Q: The starting design is an 82-residue minibinder against N-formylglutamate amidohydrolase from Halanaerobium.

Starting design: MTEEEREEYNKAKEAAEKRLEEIAGKGVDTSGMSEEEKRYYEDPENLPFSPSLSILADIIEGDELMDDEEKLEKLKEALELL

Target: MKKEHITLQDVRNKKLDNKAIKIEKNLFKKSDKKINPKKENPFWTAKGDIPILISAPHAVRHCRYGRVKQSDYLTGSIVYLLNELTGCHGISLTKNYGGDPNIDSTCIYKRKIKDICSNNDIKVFLDIHGAAGSKTWDIDFGTNSNINLLGNIKILNILESSFKDFNINKISHDYFAASLKTNVSYFVANELGIPAIQVEINRKYRSPKINPENFNFLLSSISKGIIEFIK

Here is the predicted structure of the unmutated complex.
């Protein structure tokens, strides 16, 4: 399977900074409202044509231990755009179902991931998250001391190299380790047998109105990594 | 937004930043938590909050979905509730 490399100039020309803002406002609305998932669909999903699933479980406000928590700003829009740019499969929450996929031992989000992986040939999983701009690192990779890679260290090396190609150089490992049994990446690796990486992105790359070029670098780097996974 | 409204917005934002710092200093008791859980609560958006504090955290973290006029109105509403 071959995909054409998507250049930084192609990303700039697509005006994805403006598009990301529209997607976030329309699809990942900031609401505290808890919905009944039996009556309302809490997911956005998109089928892809490459064996990569990209996920944003914190794309909307959600509940951890009975308390409402903020969304990871723009992570759902990033997954949406990565599906368009690369042809990867995508999943995000779009509504607060009253839980947190990273903490809940069973949840509708992880069951939906399992269904997608059962019905499609998924060989790599990325879980997209956001961290505050005050972090000293640009990107953190959570792999549970590489256990979640299931021996496929190459996908981590590819992704790290792809970030560095676009001047995203401050790489941290396991600041958020993805080591809890309830963690989405842990679940995908250890229950579904698919190499998984939790990707925590500093807010400075998730502010396309304030710094559209940082956002272009972010999208270009992840897109390159995804295309390199399948070569 | 007028220059007067922009100055009012900047003062309100500074006040909100100070209140969020004060709340963070009294935040979650993380003793007994794993190192990863302690790191989770380093981010102001992860601290226990009301809807008003959620709006303040959004504005402080550079929310790009609201225009400046909407932010000013939301800041005034949130600060009155606190």
């Amino acid at each position: 399977m071959k995909k054409e490399h998507i250049t930084l100039q192609d990303v700039r020309n697509k005006k994805l900074d403006n598009k990301a803002i529209k997607i976030e406002k329309n699809l990942f609305k900031k609401s505290d409202k808890k919905i009944n998932p039996k009556k309302e669909n809490p997911f956005w999903t998109a089928k892809g044509d490459i064996p990569i699933l990209i996920s944003a479980p914190h794309a909307v406000r959600h509940c951890r231990y009975g308390r409402v928590k903020q969304s990871d700003y723009l992570t759902g829009s990033i997954v949406y755009l990565l599906n368009e740019l690369t042809g990867c499969h995508g999943i995000s929450l779009t509504k607060n179902y009253g839980g947190d996929p990273n903490i809940d031992s069973t949840c509708i989000y992880k069951r939906k991931i399992k269904d997608i992986c059962s019905n499609n040939d998924i060989k790599v999983f990325l879980d997209i998250h956001g961290a505050a701009g005050s972090k000293t690192w640009d990107i953190d990779f959570g792999t549970n001391s590489n256990i979640n890679l299931l021996g496929n260290i190459k996908i981590l090396n590819i992704l790290e190299s792809s970030f560095k190609d676009f001047n995203i150089n401050k790489i941290s490992h396991d600041y958020f380790a993805a080591s809890l049994k309830t963690n989405v990446s842990y679940f995908v690796a250890n229950e579904l047998g698919i190499p998984a990486i939790q990707v925590e992105i500093n807010r400075k790359y998730r502010s396309p109105k304030i710094n559209p070029e940082n956002f272009n670098f972010l999208l270009s780097s992840i897109s390159k990594g995804i295309i390199e996974f399948i070569k | 937004m007028t220059e007067e409204e922009r100055e009012e917005y900047n003062k309100a934002k500074e006040a909100a930043e100070k209140r969020l710092e004060e709340i963070a200093g009294k935040g979650v008791d993380t003793s007994g938590m794993s190192e990863e859980e302690k790191r989770y609560y380093e981010d102001p958006e992860n601290l226990p909050f009301s809807p008003s504090l959620s709006i303040l955290a959004d504005i402080i973290e550079g929310d790009e979905l609201m225009d400046d006029e909407e932010k000013l109105e939301k800041l005034k509403e949130a600060l009155e509730l606190l």

How does it sit on the target?

A: The model cannot place it with confidence. All structures and outcomes here are computed predictions, untested by experiment.

Q: What happens with N46K and S54L?

A: Without a settled pose, neither Asn46, in a binder loop, nor Ser54, in helix 3, has reliable contacts. The pair is predicted to improve binding, and this becomes the working design. Lys46 forms a salt bridge with target Glu200, lies against Phe176 and hydrogen-bonds with Lys69 and the Gly130 backbone. Binder Leu54 rests on target Val68. Charge pairing and hydrophobic contact may both help seat the binder.

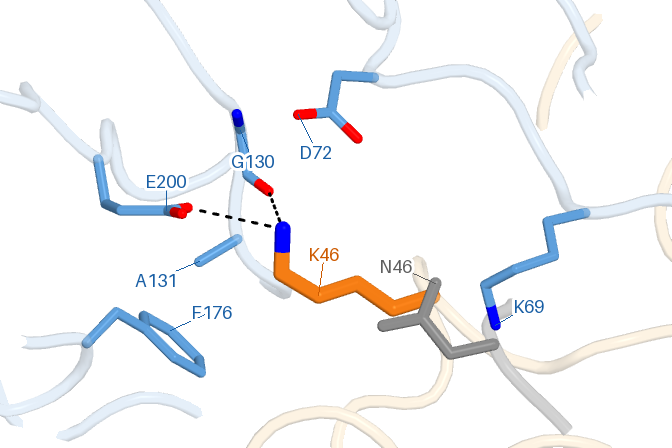
N46K, with the old side chain gray, the new one orange and target residues, including Phe176 and Glu200, blue. Dashes in these pictures mark polar contacts in a single prediction; only those that persist from model to model count as bonds in the text.

Q: And L47A, E61Y and G62I?

A: Loop residue Leu47 only grazes target residues 68 to 70. In helix 3, Glu61 pairs with target Arg61 and contacts Lys30, Gln70 and Ser71, while binder Gly62 has no lasting partner. Predicted binding is much stronger, so all three edits are kept. Ile62 lies against target Lys30 and Tyr73, the Tyr61 backbone hydrogen-bonds to target Arg203, and Ala47 makes little contact. Isoleucine plausibly covers surface that glycine cannot, though its share of the gain is unknown.

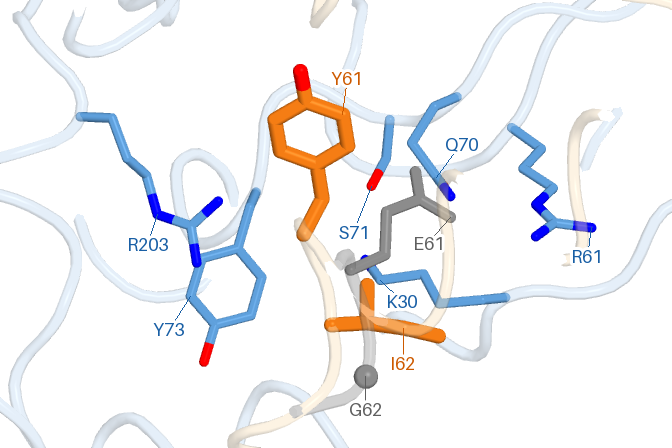
E61Y and G62I beside target Lys30, Arg61, Tyr73 and Arg203.

Q: What about Y40E with I60V?

A: Tyr40, in helix 2, hydrogen-bonds to target Arg64 and touches Phe176; Ile60, in helix 3, brushes target Arg203. The result is computed to be favorable and becomes the working design. Glu40 still touches Phe176 and forms a salt bridge with Arg64, while Val60 remains marginal. An acid probably suits that arginine better.

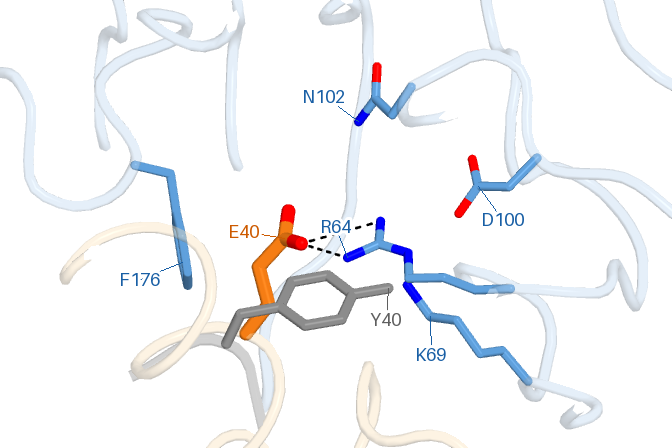
Y40E near target Arg64 and Phe176.

Q: How do E5A and L79K fare?

A: Glu5, in helix 1, and Leu79, in helix 4, make no consistent target contact. Predicted binding is essentially unchanged, and the working design stays. The replacements also lie outside the interface, which probably explains it.

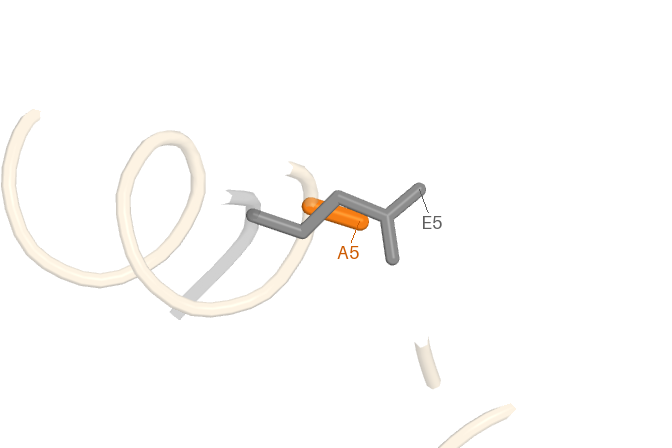
E5A, with no target residue near enough to draw.

Q: What do S34K, E45R and L54M do?

A: In the binder's loops, Ser34 skims target Leu180, and Glu45 pairs with target Arg206 and hydrogen-bonds to the Tyr73 and Ala132 backbones. Binder Leu54 touches target Arg61 and Val68. This design comes out far behind in the prediction. Arg45 finds target Asp72 but sits near Arg203 and Arg206, so repulsion is a likely cause. Binder Met54 spreads onto more residues and Lys34 contacts nothing steadily; neither is tested alone.

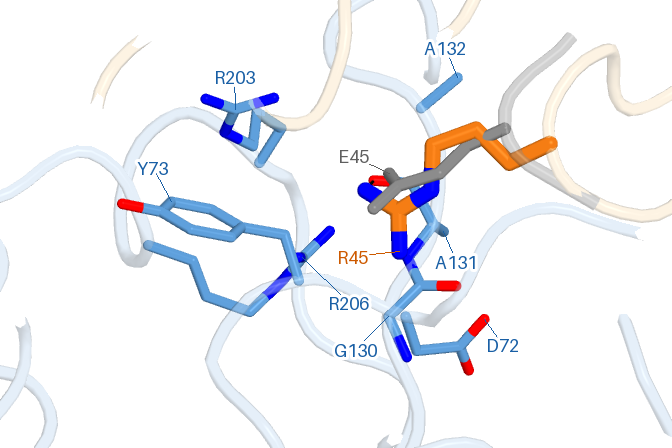
E45R among target Asp72, Arg203 and Arg206.

Q: And E36D, E45D, I62Y and E64K?

A: Glu36, in helix 2, grips the target loop from Phe176 to Ser179. Glu45 pairs with target Arg206, and Ile62 meets target Lys30 and Tyr73. Glu64, in helix 3, hydrogen-bonds to target Tyr73 and the Lys209 and Ile210 backbones. The edits are predicted to impair binding severely, and no dependable pose remains. Shorter acids may fall short of their partners, and lysine cannot accept glutamate's hydrogen bonds, but the blame cannot be divided.

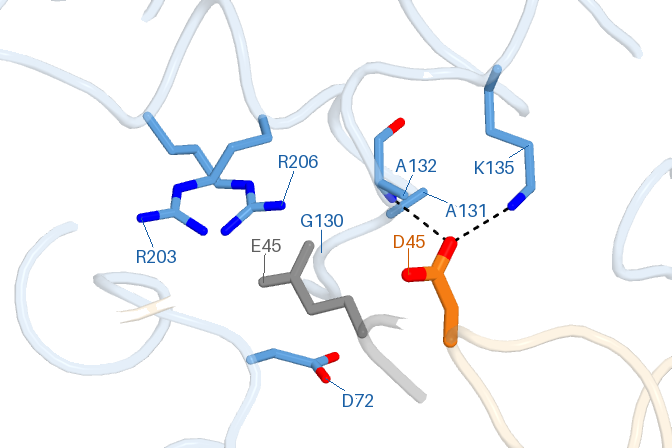
E45D with target Ala132, Arg203 and Arg206.

Q: What about Y41D and E64V?

A: Tyr41, in helix 2, lightly touches target Arg64 and Tyr65; binder Glu64 holds the hydrogen bonds just described. Predicted binding is weaker. Asp41 gains a salt bridge to target Lys69, while Val64 merely rests on target Lys209 and Ile210. Losing the hydrogen bonds probably outweighs the new charge pair.

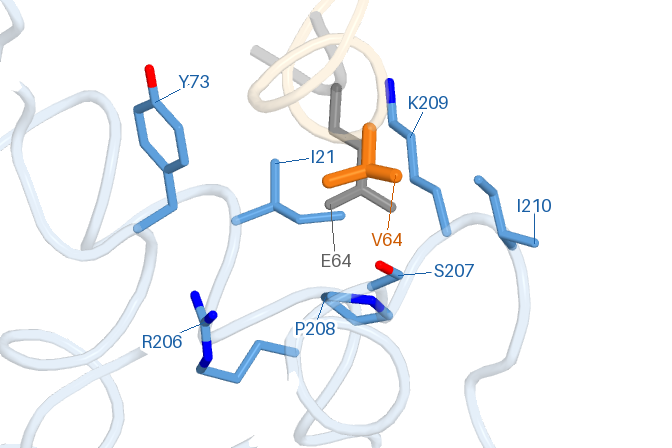
E64V beside target Tyr73, Lys209 and Ile210.

Q: How about M33D with E64D?

A: Loop residue Met33 grazes target Tyr65, and Glu64 spans target Tyr73 and the Lys209 loop. By the model, this design is less likely to bind. Asp33 stays peripheral. Asp64 keeps the bond to Tyr73 but loses those to the target backbone, suggesting that reach matters as well as charge.

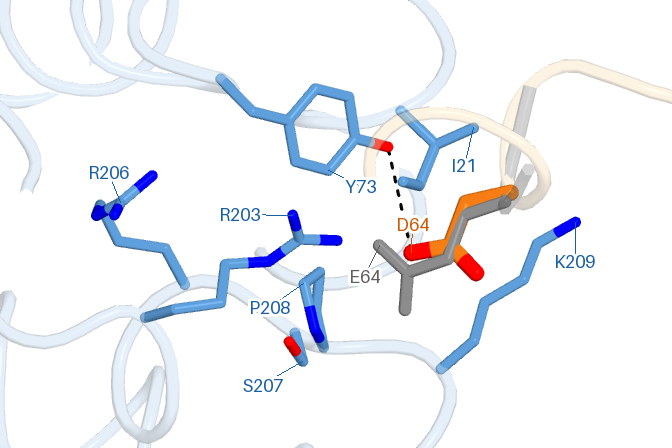
E64D near target Ile21, Tyr73 and Lys209.

Q: What comes of K13F, A57N, D58Y and E64M?

A: Lys13, in helix 1, has no stable contact. In helix 3, Ala57 touches target Gln70, Asp58 pairs with target Arg61, and Glu64 bonds to target Tyr73 and Lys209. The set is computed to be strongly unfavorable, leaving the binder's placement uncertain. Removing both acids may be responsible, as may added bulk.

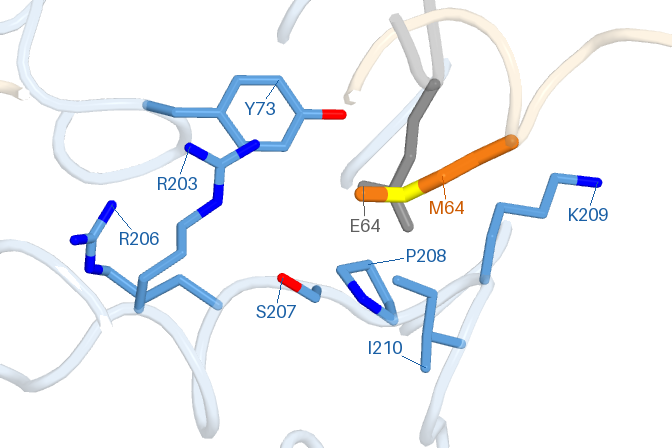
E64M with target Tyr73, Ser207 and Lys209.

Q: And E5A, R19H, E37Q and F49Y?

A: Glu5 and Arg19, in helix 1, lack steady partners. Glu37, in helix 2, hydrogen-bonds to target Tyr65, and loop residue Phe49 bonds backbone to backbone with target Val68. This comes out ahead in the prediction and becomes the working design. Tyr49 keeps the backbone bond, Gln37 only brushes target Leu180, and Ala5 and His19 remain out of contact. Binder Ile62 additionally meets target Gln70, but the contacts do not clearly explain the gain.

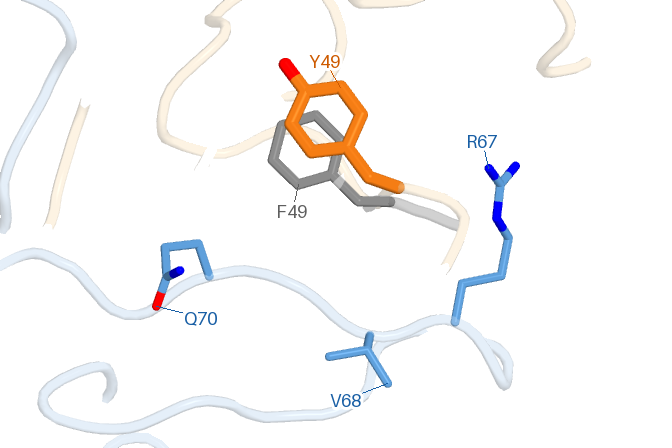
F49Y beside target Arg67, Val68 and Gln70.

Q: What happens with E45L and L65F?

A: Glu45 bonds to target Arg206 and the Tyr73 backbone. Leu65, in helix 3, nestles among target Ile21, Glu24, Lys25, Lys30 and Tyr73. Predicted binding is far weaker. Leu45 touches the target without those polar bonds, and Phe65 trades target Lys25, Lys30 and Tyr73 for Leu74. Lost charge pairing and a poorly fitting ring could both contribute.

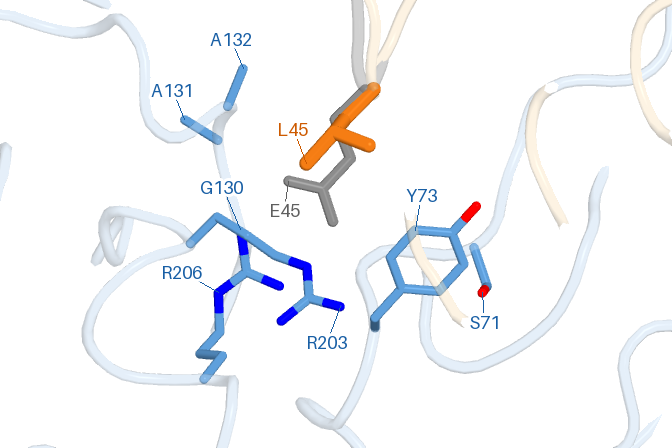
E45L near target Tyr73, Ala132 and Arg206.

Q: What about I62D, E64Q and L65F?

A: All three helix 3 residues touch target Tyr73, with Ile62 and Leu65 also against target Lys30. The design is much less likely to bind, by the model. Asp62 pairs with target Lys29 but approaches the like-charged Glu24, while binder Gln64 and Phe65 both lose Tyr73. The fit around that tyrosine appears to loosen.

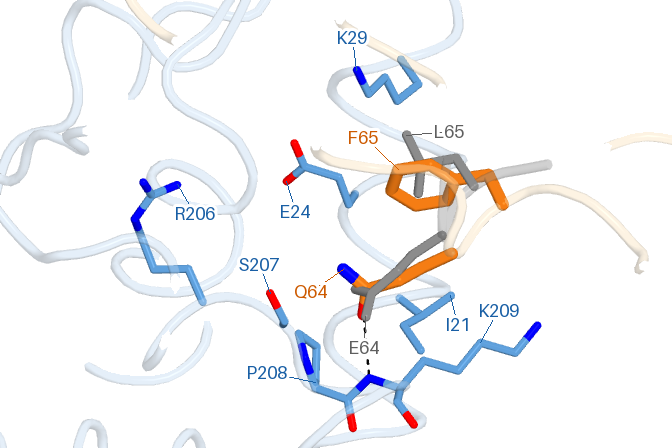
E64Q and L65F with target Ile21, Glu24 and Lys209.

Q: How do K13W, V28D and Y41W fare?

A: Lys13 skims target Ile210, loop residue Val28 skims target Arg67, and Tyr41 lies on target Arg64. The edits are predicted to impair binding. Asp28 gains a salt bridge with Arg67 and Trp41 adds target Tyr65, while Trp13 has no steady contact. Elsewhere, binder Ile62 loses target Lys30 and Gln70, so the local gains may come at the expense of the overall fit.

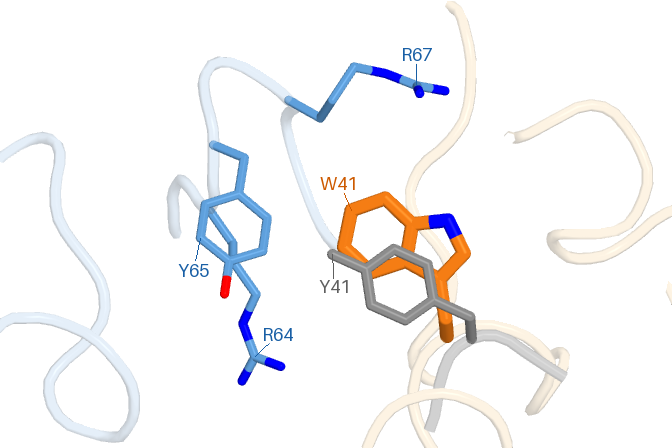
Y41W beside target Arg64, Tyr65 and Arg67.

Q: And V28I, Q37A and E40L?

A: Val28 and Gln37 just reach target Arg67 and Leu180, respectively; Glu40 pairs with target Arg64 and touches Phe176. The combination is computed to be unfavorable. Ile28 and Ala37 make little or no contact, and Leu40 retains Phe176 without the salt bridge. That loss is the likeliest reason.

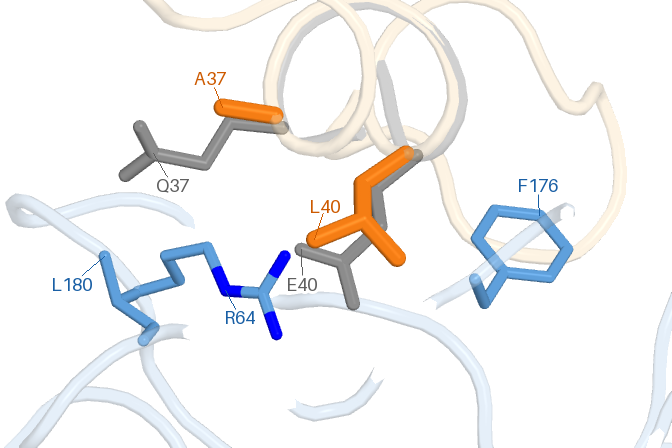
E40L and Q37A near target Arg64, Phe176 and Leu180.

Q: What do E45V and E64Y do?

A: Glu45 pairs with target Arg206, and Glu64 hydrogen-bonds with target Tyr73 and Lys209. The design falls far behind in the prediction. Val45 rests on target Ala131 and Ala132, and Tyr64 on target Leu74. Such packing seems a poor substitute for the glutamates' polar bonds.

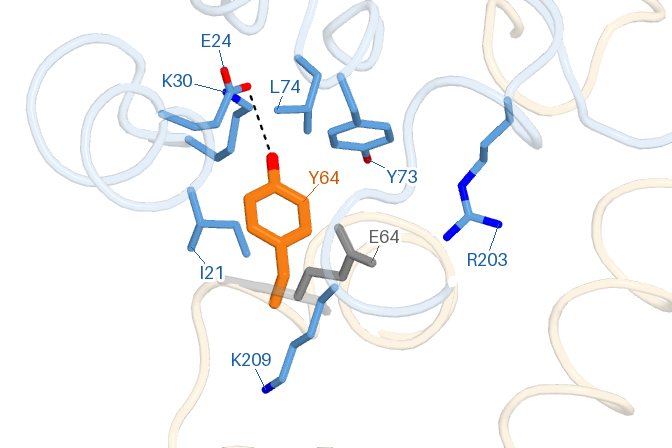
E64Y among target Tyr73, Leu74 and Lys209.

Q: What about K46N and A47L?

A: These restore the starting residues. In the working design, Lys46 forms salt bridges with target Asp72 and Glu200, while Ala47 grazes target Val68 and Lys69. Predicted binding is much weaker. Asn46 hardly reaches target Lys69 and Phe176, and binder Leu47 is as marginal as alanine. The lysine's fit between the target acids therefore looks like the main loss.

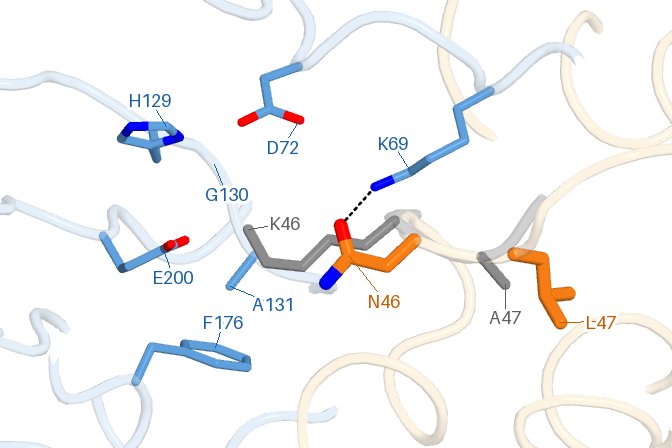
K46N and A47L with target Asp72, Phe176 and Glu200.

Q: And E45F with L54I?

A: Glu45 bonds to target Arg206 and the Tyr73 backbone; binder Leu54 sits on target Val68. The pair is computed to be highly unfavorable. Phe45 lies against target Asp72 and residues 130 to 132, and Ile54 adds target Arg61 and Gln70. Broader contact apparently cannot make up for replacing an acid with a nonpolar ring.

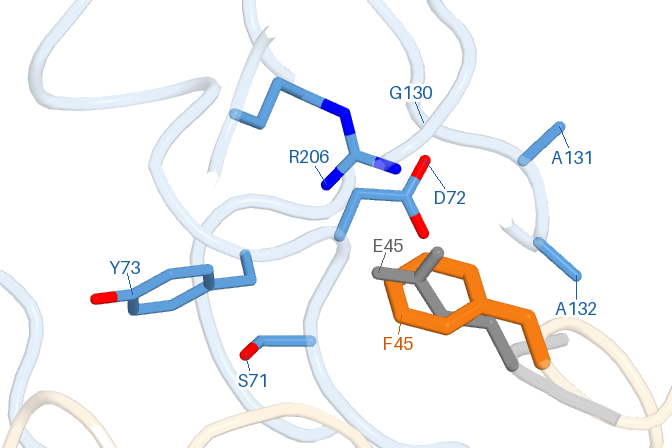
E45F near target Asp72, Ala132 and Arg206.

Q: Which design is best overall?

A: The working design carrying E5A, R19H, E37Q, Y40E, N46K, L47A, F49Y, S54L, I60V, E61Y and G62I. Its predicted binding is far stronger than the starting design's, and its interface is modelled with confidence.

Its sequence: MTEEAREEYNKAKEAAEKHLEEIAGKGVDTSGMSEEQKREYEDPEKAPYSPSLLILADIVYIDELMDDEEKLEKLKEALELL

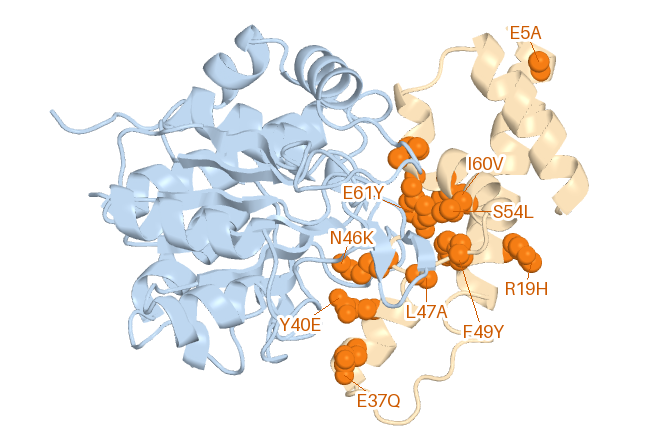
The whole complex, with the target pale blue, the binder pale orange and side chains that differ from the start as orange spheres.

Q: What does this target want from a binder?

A: The predictions favor a loop with matched charges: lysine at binder position 46 for target Asp72 and Glu200, and glutamate at 45 for target Arg206. They also favor glutamate at 64, long enough to hydrogen-bond with both target Tyr73 and the Lys209 backbone. Every design replacing one of these falls behind, though always alongside other edits.

Around them, the favored design places binder Glu40 by target Arg64, Asp58 by target Arg61, and Glu36 by target Ala178 and Ser179. Aliphatic side chains add packing: Leu54 on target Val68, and Ile62 and Leu65 around target Lys30 and Tyr73.

The predictions argue against shortening, neutralizing or reversing the acids at binder positions 45 and 64 and, less certainly, against charge at 62 or aromatic rings at 62 and 65. Extra contacts tend not to help when they cost well-placed salt bridges and hydrogen bonds.